A glutamate on a loop just past the end of a helix lies in the middle of this site on the target, an Lrp/AsnC family transcriptional regulator from the Rhizobium/Agrobacterium group. The binder is an antibody Fv with a heavy chain (HC) and a light chain (LC), each numbered sequentially. Every structure and outcome here comes from computation, not measurement.

Target: MKPIFVQLRCAPGKTYEVADAIYKTELVSELYSTSGDWDLLLKIYLPEGEEIGKFVNEKIASIAGIERSLTTLTFTAF

Starting design: VH: EVQLQQSGAELVRPGASVKLSCTASGFIYTNDAAHWVKQRPEQGLEWIGRILIGRGHTRYAPKFQDKATITADTSSNTAYLQLSSLTSEDTAVYYCTRSLPDHLRVMGYWGQGTTLTVSS VL: DIQMTQTTSSLSASLGDRVTISCRASQDVSGFLNWYQQKPDGTVKLLIYYASNLQSGVPSRFSGSGSGTDYSLTISNLEQEDIATYFCQQSYEYPSTFGGGTKLEIK

That glutamate is target E26, initially met by HC R50, L52, L104 and R105 and by LC Y94. Each round mutates the parent sequence, meaning the best design so far.

Problem: Assuming the LC Y92Q variant were built, would it be predicted to beat the parent sequence at binding the target?

Solution: Probably not; they would be about even. In CDR-L3, the tyrosine rests against target K59, which the glutamine only grazes. LC F32 also loses touch with target F55. These contacts appear dispensable, and the parent sequence stays.

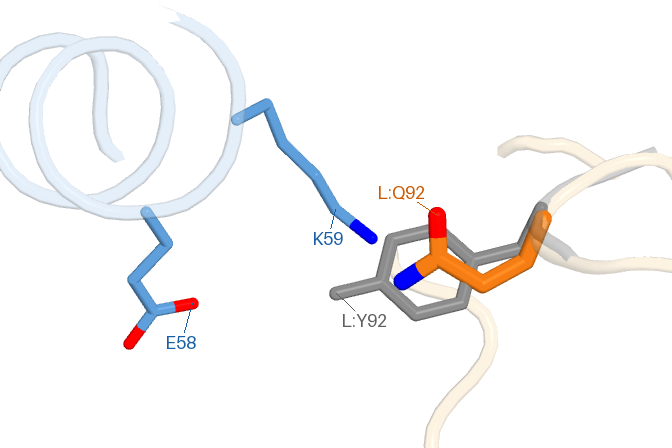
LC Y92Q near target E58 and K59, with the old side chain gray, the new one orange and target residues blue. Each close-up shows one of several predicted models, with close polar atoms joined by dashes; the description keeps to bonds found in a majority of the models.

Problem: Does HC G54R represent an improvement in predicted binding?

Solution: No; it is neither better nor worse. The CDR-H2 glycine hardly reaches target Y23, whereas arginine lies against it and makes a backbone hydrogen bond. LC F32 again leaves target F55. The added contact brings no clear benefit, so the mutation is not kept.

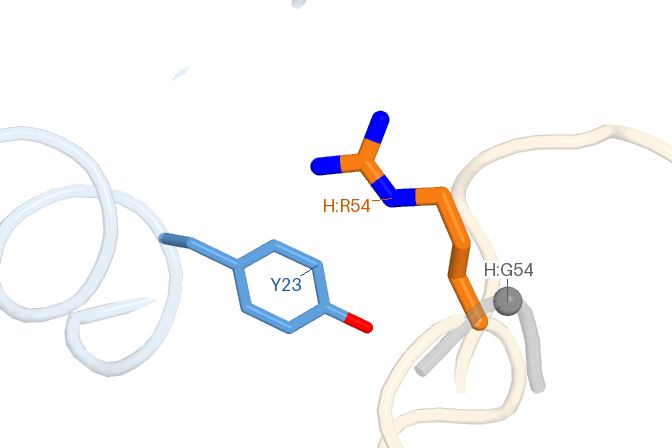
HC G54R beside target Y23.

Problem: Do HC H103F and HC L104P together render the binder less effective in the prediction?

Solution: No, more effective. In CDR-H3, the histidine meets target Y45, while phenylalanine covers both Y45 and M1. Proline keeps the leucine's contact with target E26, and HC G54 gains a backbone hydrogen bond to target Y23. A greasier ring may suit the M1 patch, and proline may stiffen the loop, but their contributions cannot be separated. Both enter the parent sequence.

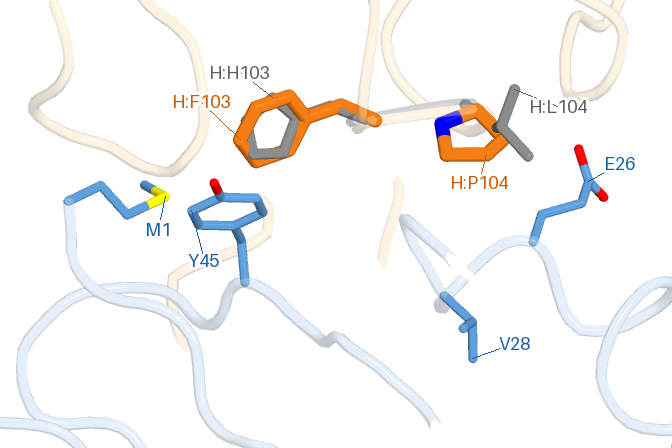
HC H103F and L104P with target M1, E26, V28 and Y45.

Problem: What would you expect HC G54R with HC D102H to do to the strength of binding, if anything?

Solution: Probably strengthen it. The CDR-H3 aspartate sits close to target E30, negative against negative. Histidine keeps the hydrogen bond to target S29 and the contact with Y45, and now leans on E30. HC R54 adds contact with target Y23, HC R55 gains a backbone hydrogen bond there, and HC L52 reaches target K24. Since G54R alone was neutral earlier, relief of charge repulsion is the likelier explanation, though D102H is never tried alone. Both are carried forward.

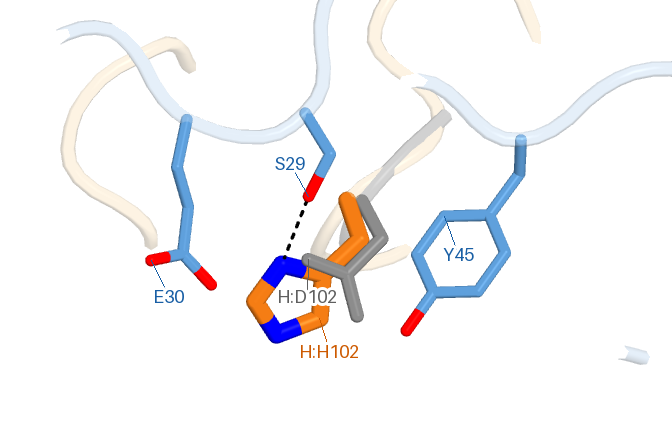
HC D102H with target S29, E30 and Y45.

Problem: How would you rate HC H57L as a modification to predicted binding?

Solution: Harmful, most likely. In the parent sequence, this CDR-H2 histidine hydrogen bonds to target D20 and touches Y23 and K24 along the helix. Leucine, with no polar group, retains only K24. HC L52 also loses target K24, and HC R54 its backbone bond to target Y23. The position seems to need hydrogen bonding as well as bulk, and the histidine stays.

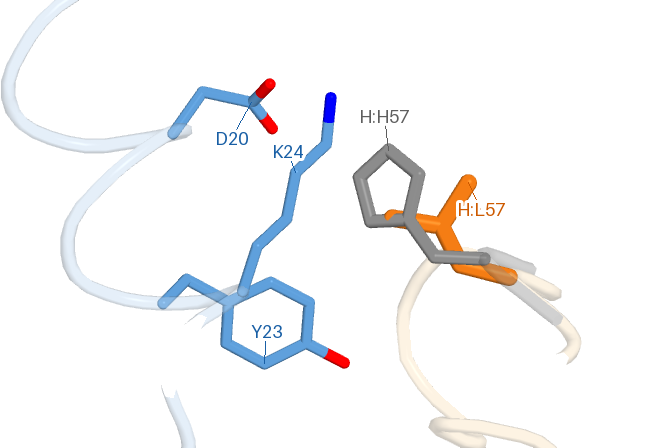
HC H57L with target D20, Y23 and K24.

Problem: Is HC P104K with LC Y50W predicted to be harmful or helpful to the complex?

Solution: Harmful, by a wide margin. Lysine keeps the proline's contact with target E26 and bonds to the V28 backbone. In CDR-L2, tryptophan adds target Y45 to the tyrosine's M1, L46 and P47, and HC R105 gains a salt bridge with target E26. However, HC Y29 loses its bond to the target S29 backbone, HC N31 leaves target Y23, and HC L52 leaves target K24. The larger side chains may unseat the neighbouring loops, though the contacts hardly explain so large a drop. Neither is kept.

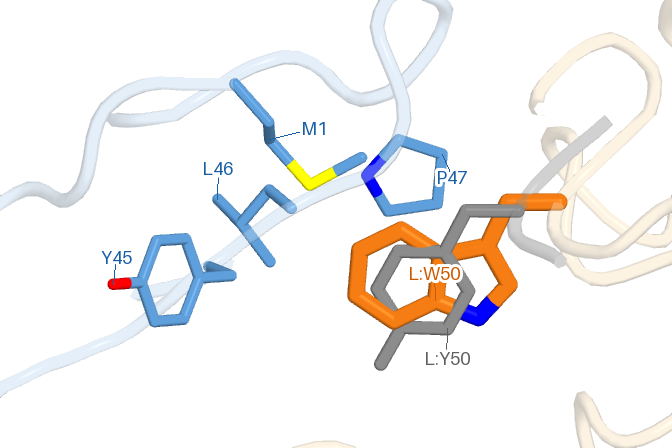
LC Y50W with target M1, Y45, L46 and P47.

Problem: If a variant with HC H102D and HC P104L were built, would you expect it to outdo the parent sequence?

Solution: Probably not; it would fall short. Both mutations restore starting residues. Aspartate puts a negative charge back beside target E30, this time without the hydrogen bond to S29, while leucine touches target E26 as proline does. HC Y29, N31 and L52 lose the same contacts as in the previous round. Repulsion and a looser loop could each contribute, and both mutations are dropped.

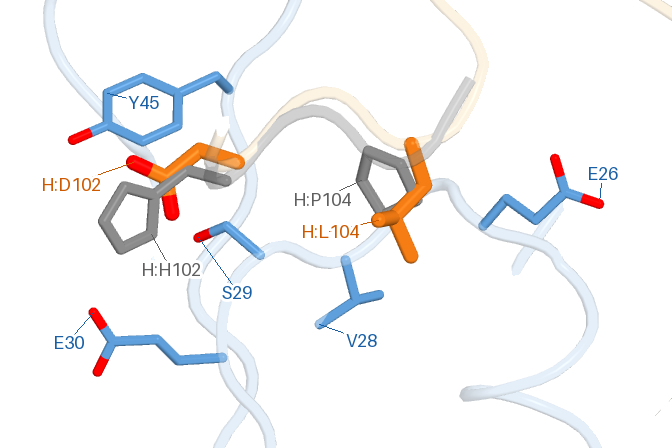
HC H102D and P104L with target E26, V28, S29, E30 and Y45.

Problem: Does HC N31D improve modelled binding to the target?

Solution: No, it is a regression. The CDR-H1 asparagine sits against target Y23 and hydrogen bonds to the S29 backbone. Aspartate only brushes them, and HC L52 slips off target K24. The shapes are nearly identical, so the likely causes are the loss of the amide donor and a new negative charge near target E30. Asparagine stays.

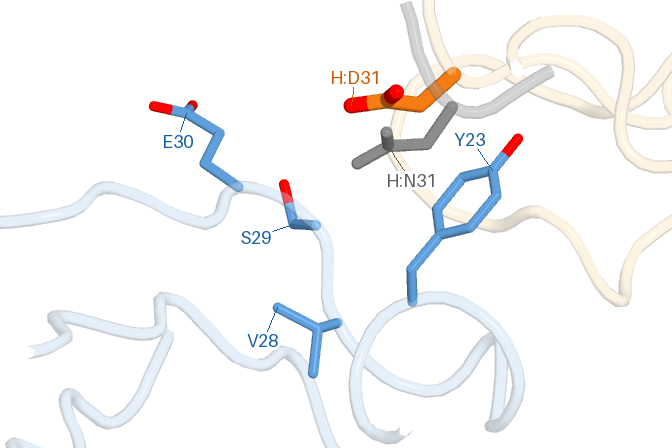
HC N31D with target Y23, V28, S29 and E30.

Problem: Would HC Y29K with HC R54Y make the binder less effective, as computed?

Solution: Yes, less effective. The CDR-H1 tyrosine bonds to the target S29 backbone, but lysine finds no lasting partner. At HC position 54, tyrosine gives up the arginine's backbone bond and most of its contact with target Y23. HC R55 loses its backbone bond to that residue, and HC H57 its contact. Either mutation could be responsible, and neither is kept.

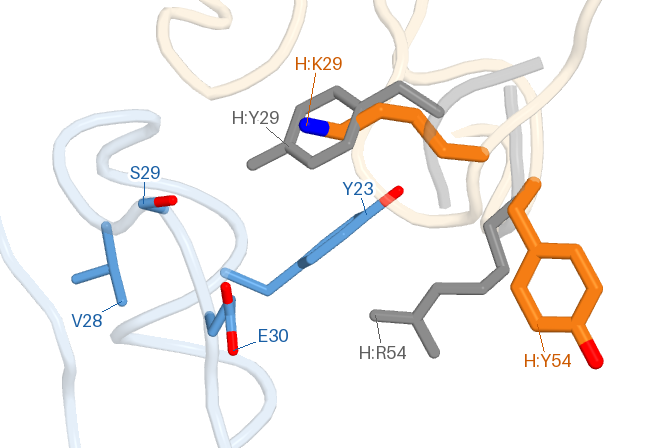
HC Y29K and R54Y with target Y23, V28, S29 and E30.

Problem: What effect on binding, if any, would you predict for HC F103N with LC S30P?

Solution: They probably weaken it. The small, polar asparagine scarcely reaches target M1 and Y45, which phenylalanine covers. In CDR-L1, proline settles against target E50, which serine only skims, while LC Y50 loses target L46. Uncovering the nonpolar patch is a plausible cause, although proline may share the blame. The parent sequence is unchanged.

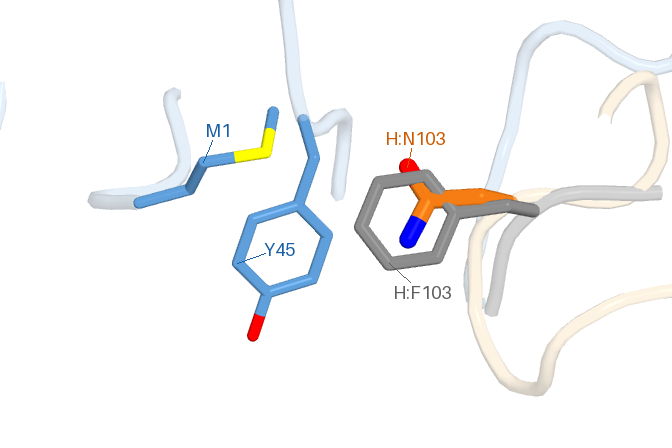
HC F103N with target M1 and Y45.

Problem: How do HC Y29F and LC Y94L together rate for expected binding?

Solution: Most likely harmful. Each removes a tyrosine hydroxyl. HC F29 lacks the bond to the target S29 backbone and makes no persistent contact. In CDR-L3, leucine loses the hydrogen bond to target E26 and nearly all contact with it. HC N31 also leaves target Y23. One or both hydroxyls probably matter, and both tyrosines remain.

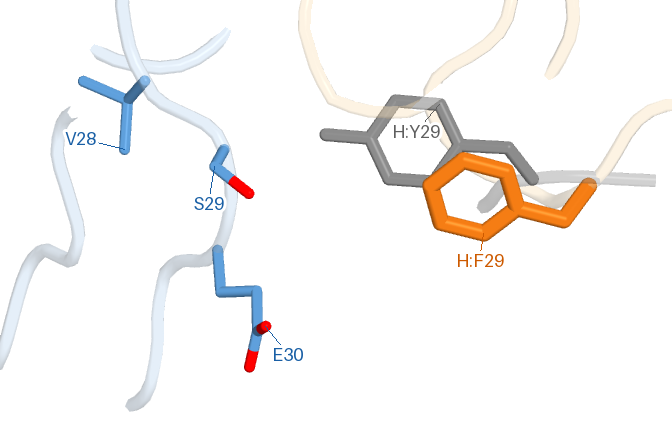
HC Y29F with target V28, S29 and E30.

Problem: Is HC H35R harmful or helpful to the modelled complex?

Solution: Helpful. The CDR-H1 histidine has no stable contact with the target, but the longer, positive arginine forms a salt bridge with target E26. HC R50 bonds to the target K24 backbone, and HC P104 gains target V28. The new charge pairing apparently outweighs the packing lost between HC L52 and target K24, HC H102 and target S29, and LC Y94 and target E26. R35 joins the parent sequence.

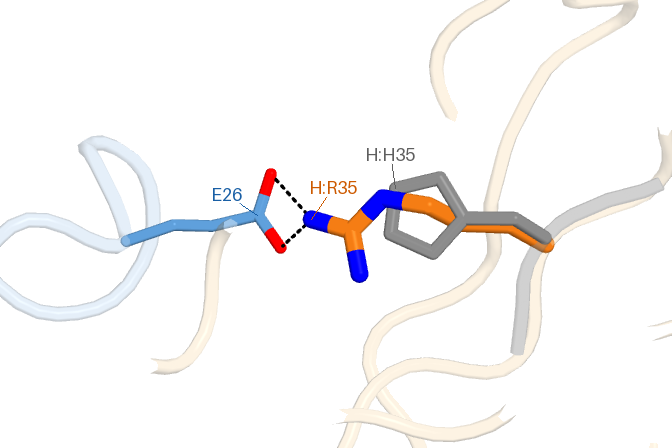
HC H35R with target E26.

Problem: Were the HC N31F and HC P104W variant built, would its predicted binding beat the parent sequence?

Solution: Probably not; it would do worse. Phenylalanine keeps the asparagine's contact with target Y23 but cannot bond to the S29 backbone. Tryptophan still meets target E26 and trades the proline's V28 contact for Y23. HC L52 regains target K24, but HC Y29 loses its bond to target S29, and HC R54 lets go of target Y23. The rings may crowd out polar contacts, and neither is retained.

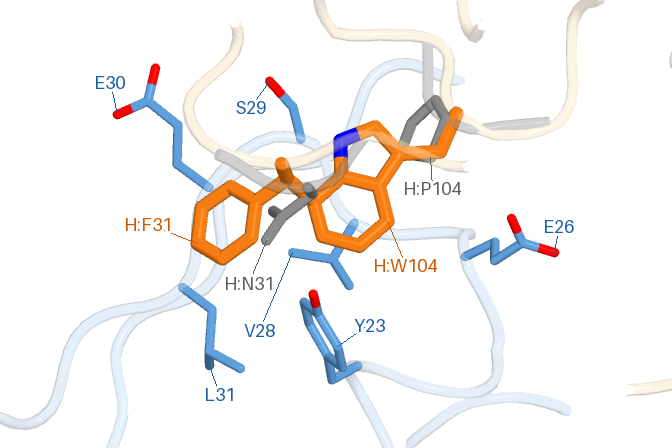
HC N31F and P104W with target Y23, E26, V28, S29, E30 and L31.

Problem: Do HC L52V and LC Y49R amount to an improvement in computed binding?

Solution: No, a step back. In CDR-H2, leucine spans target Y23 and E26, while the shorter valine reaches only E26. HC R54 loses hold of target Y23, and HC R55 loses its backbone bond there. In the LC framework, the tyrosine just grazes target M1, and arginine makes no firm contact. Leucine may brace its loop against the helix, but this pair cannot establish that. Both mutations are set aside.

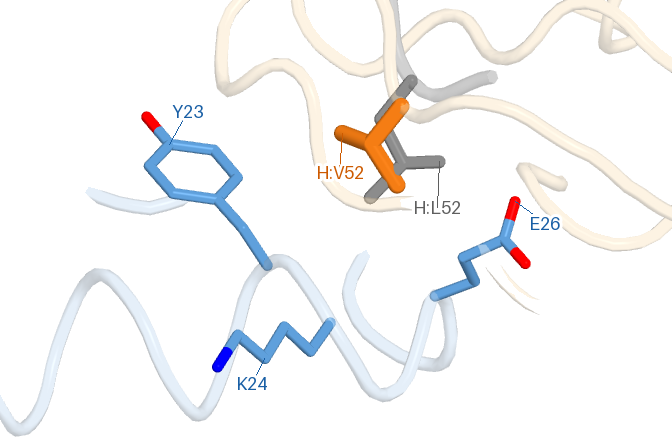
HC L52V with target Y23, K24 and E26.

Problem: Does LC S30R leave the binder less effective by prediction?

Solution: No; about equally effective. Serine only skims target P47 and E50, whereas arginine forms salt bridges with E50 and E58. HC N31 also gains a bond to the target V28 backbone, and LC F32 touches target F55. The contacts do not explain the tie, though salt bridges at an exposed edge often gain little over water. The mutation is not kept.

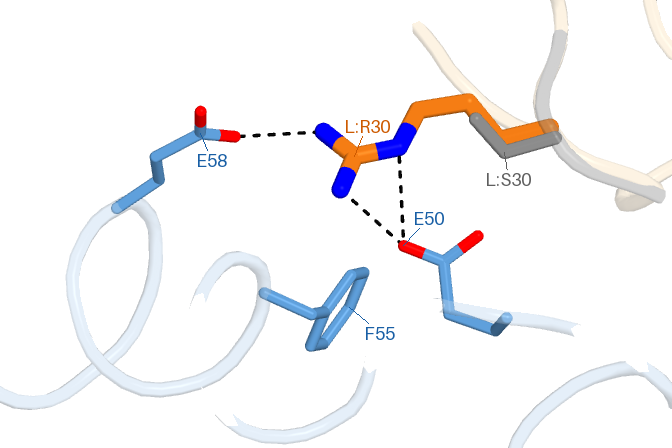
LC S30R with target E50, F55 and E58.

The best design overall carries HC H35R, G54R, D102H, H103F and L104P, with the LC unchanged. It is predicted to bind far better than the starting design, with a confidently modelled interface.

Final design: VH: EVQLQQSGAELVRPGASVKLSCTASGFIYTNDAARWVKQRPEQGLEWIGRILIRRGHTRYAPKFQDKATITADTSSNTAYLQLSSLTSEDTAVYYCTRSLPHFPRVMGYWGQGTTLTVSS VL: DIQMTQTTSSLSASLGDRVTISCRASQDVSGFLNWYQQKPDGTVKLLIYYASNLQSGVPSRFSGSGSGTDYSLTISNLEQEDIATYFCQQSYEYPSTFGGGTKLEIK

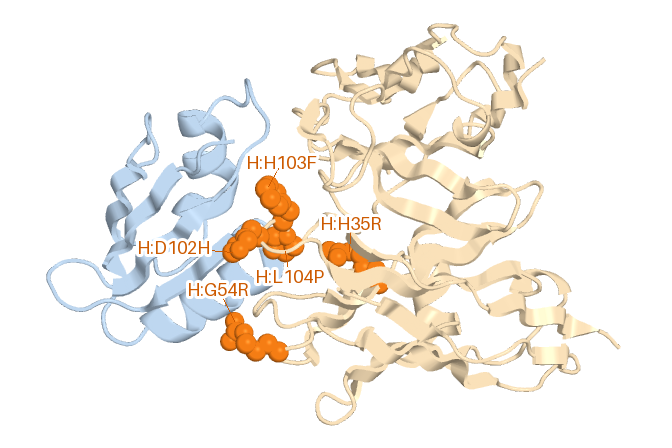
The whole final complex, with the target pale blue, the binder pale orange and side chains that differ from the start as orange spheres.

The predictions favor surrounding target E26 with positive charge and hydrogen bond donors, supplied by HC R35, HC R50 and LC Y94. Along the target helix from D20 to K24, they favor a polar ring at HC position 57, in a loop where HC L52, R54 and R55 meet target Y23. Near target S29 and E30, the preferred side chains hydrogen bond without bringing negative charge, as HC Y29, N31 and H102 do. The better designs also cover target M1 and Y45 with HC F103 and keep a compact proline at HC position 104, though these preferences come only from paired mutations.

The predictions argue against aspartate near target E30, against trading hydrogen bonding side chains for nonpolar ones, and, less certainly, against large residues at HC position 104. Contacts lost or gained at the edge, around target E50, E58 and K59, make little predicted difference.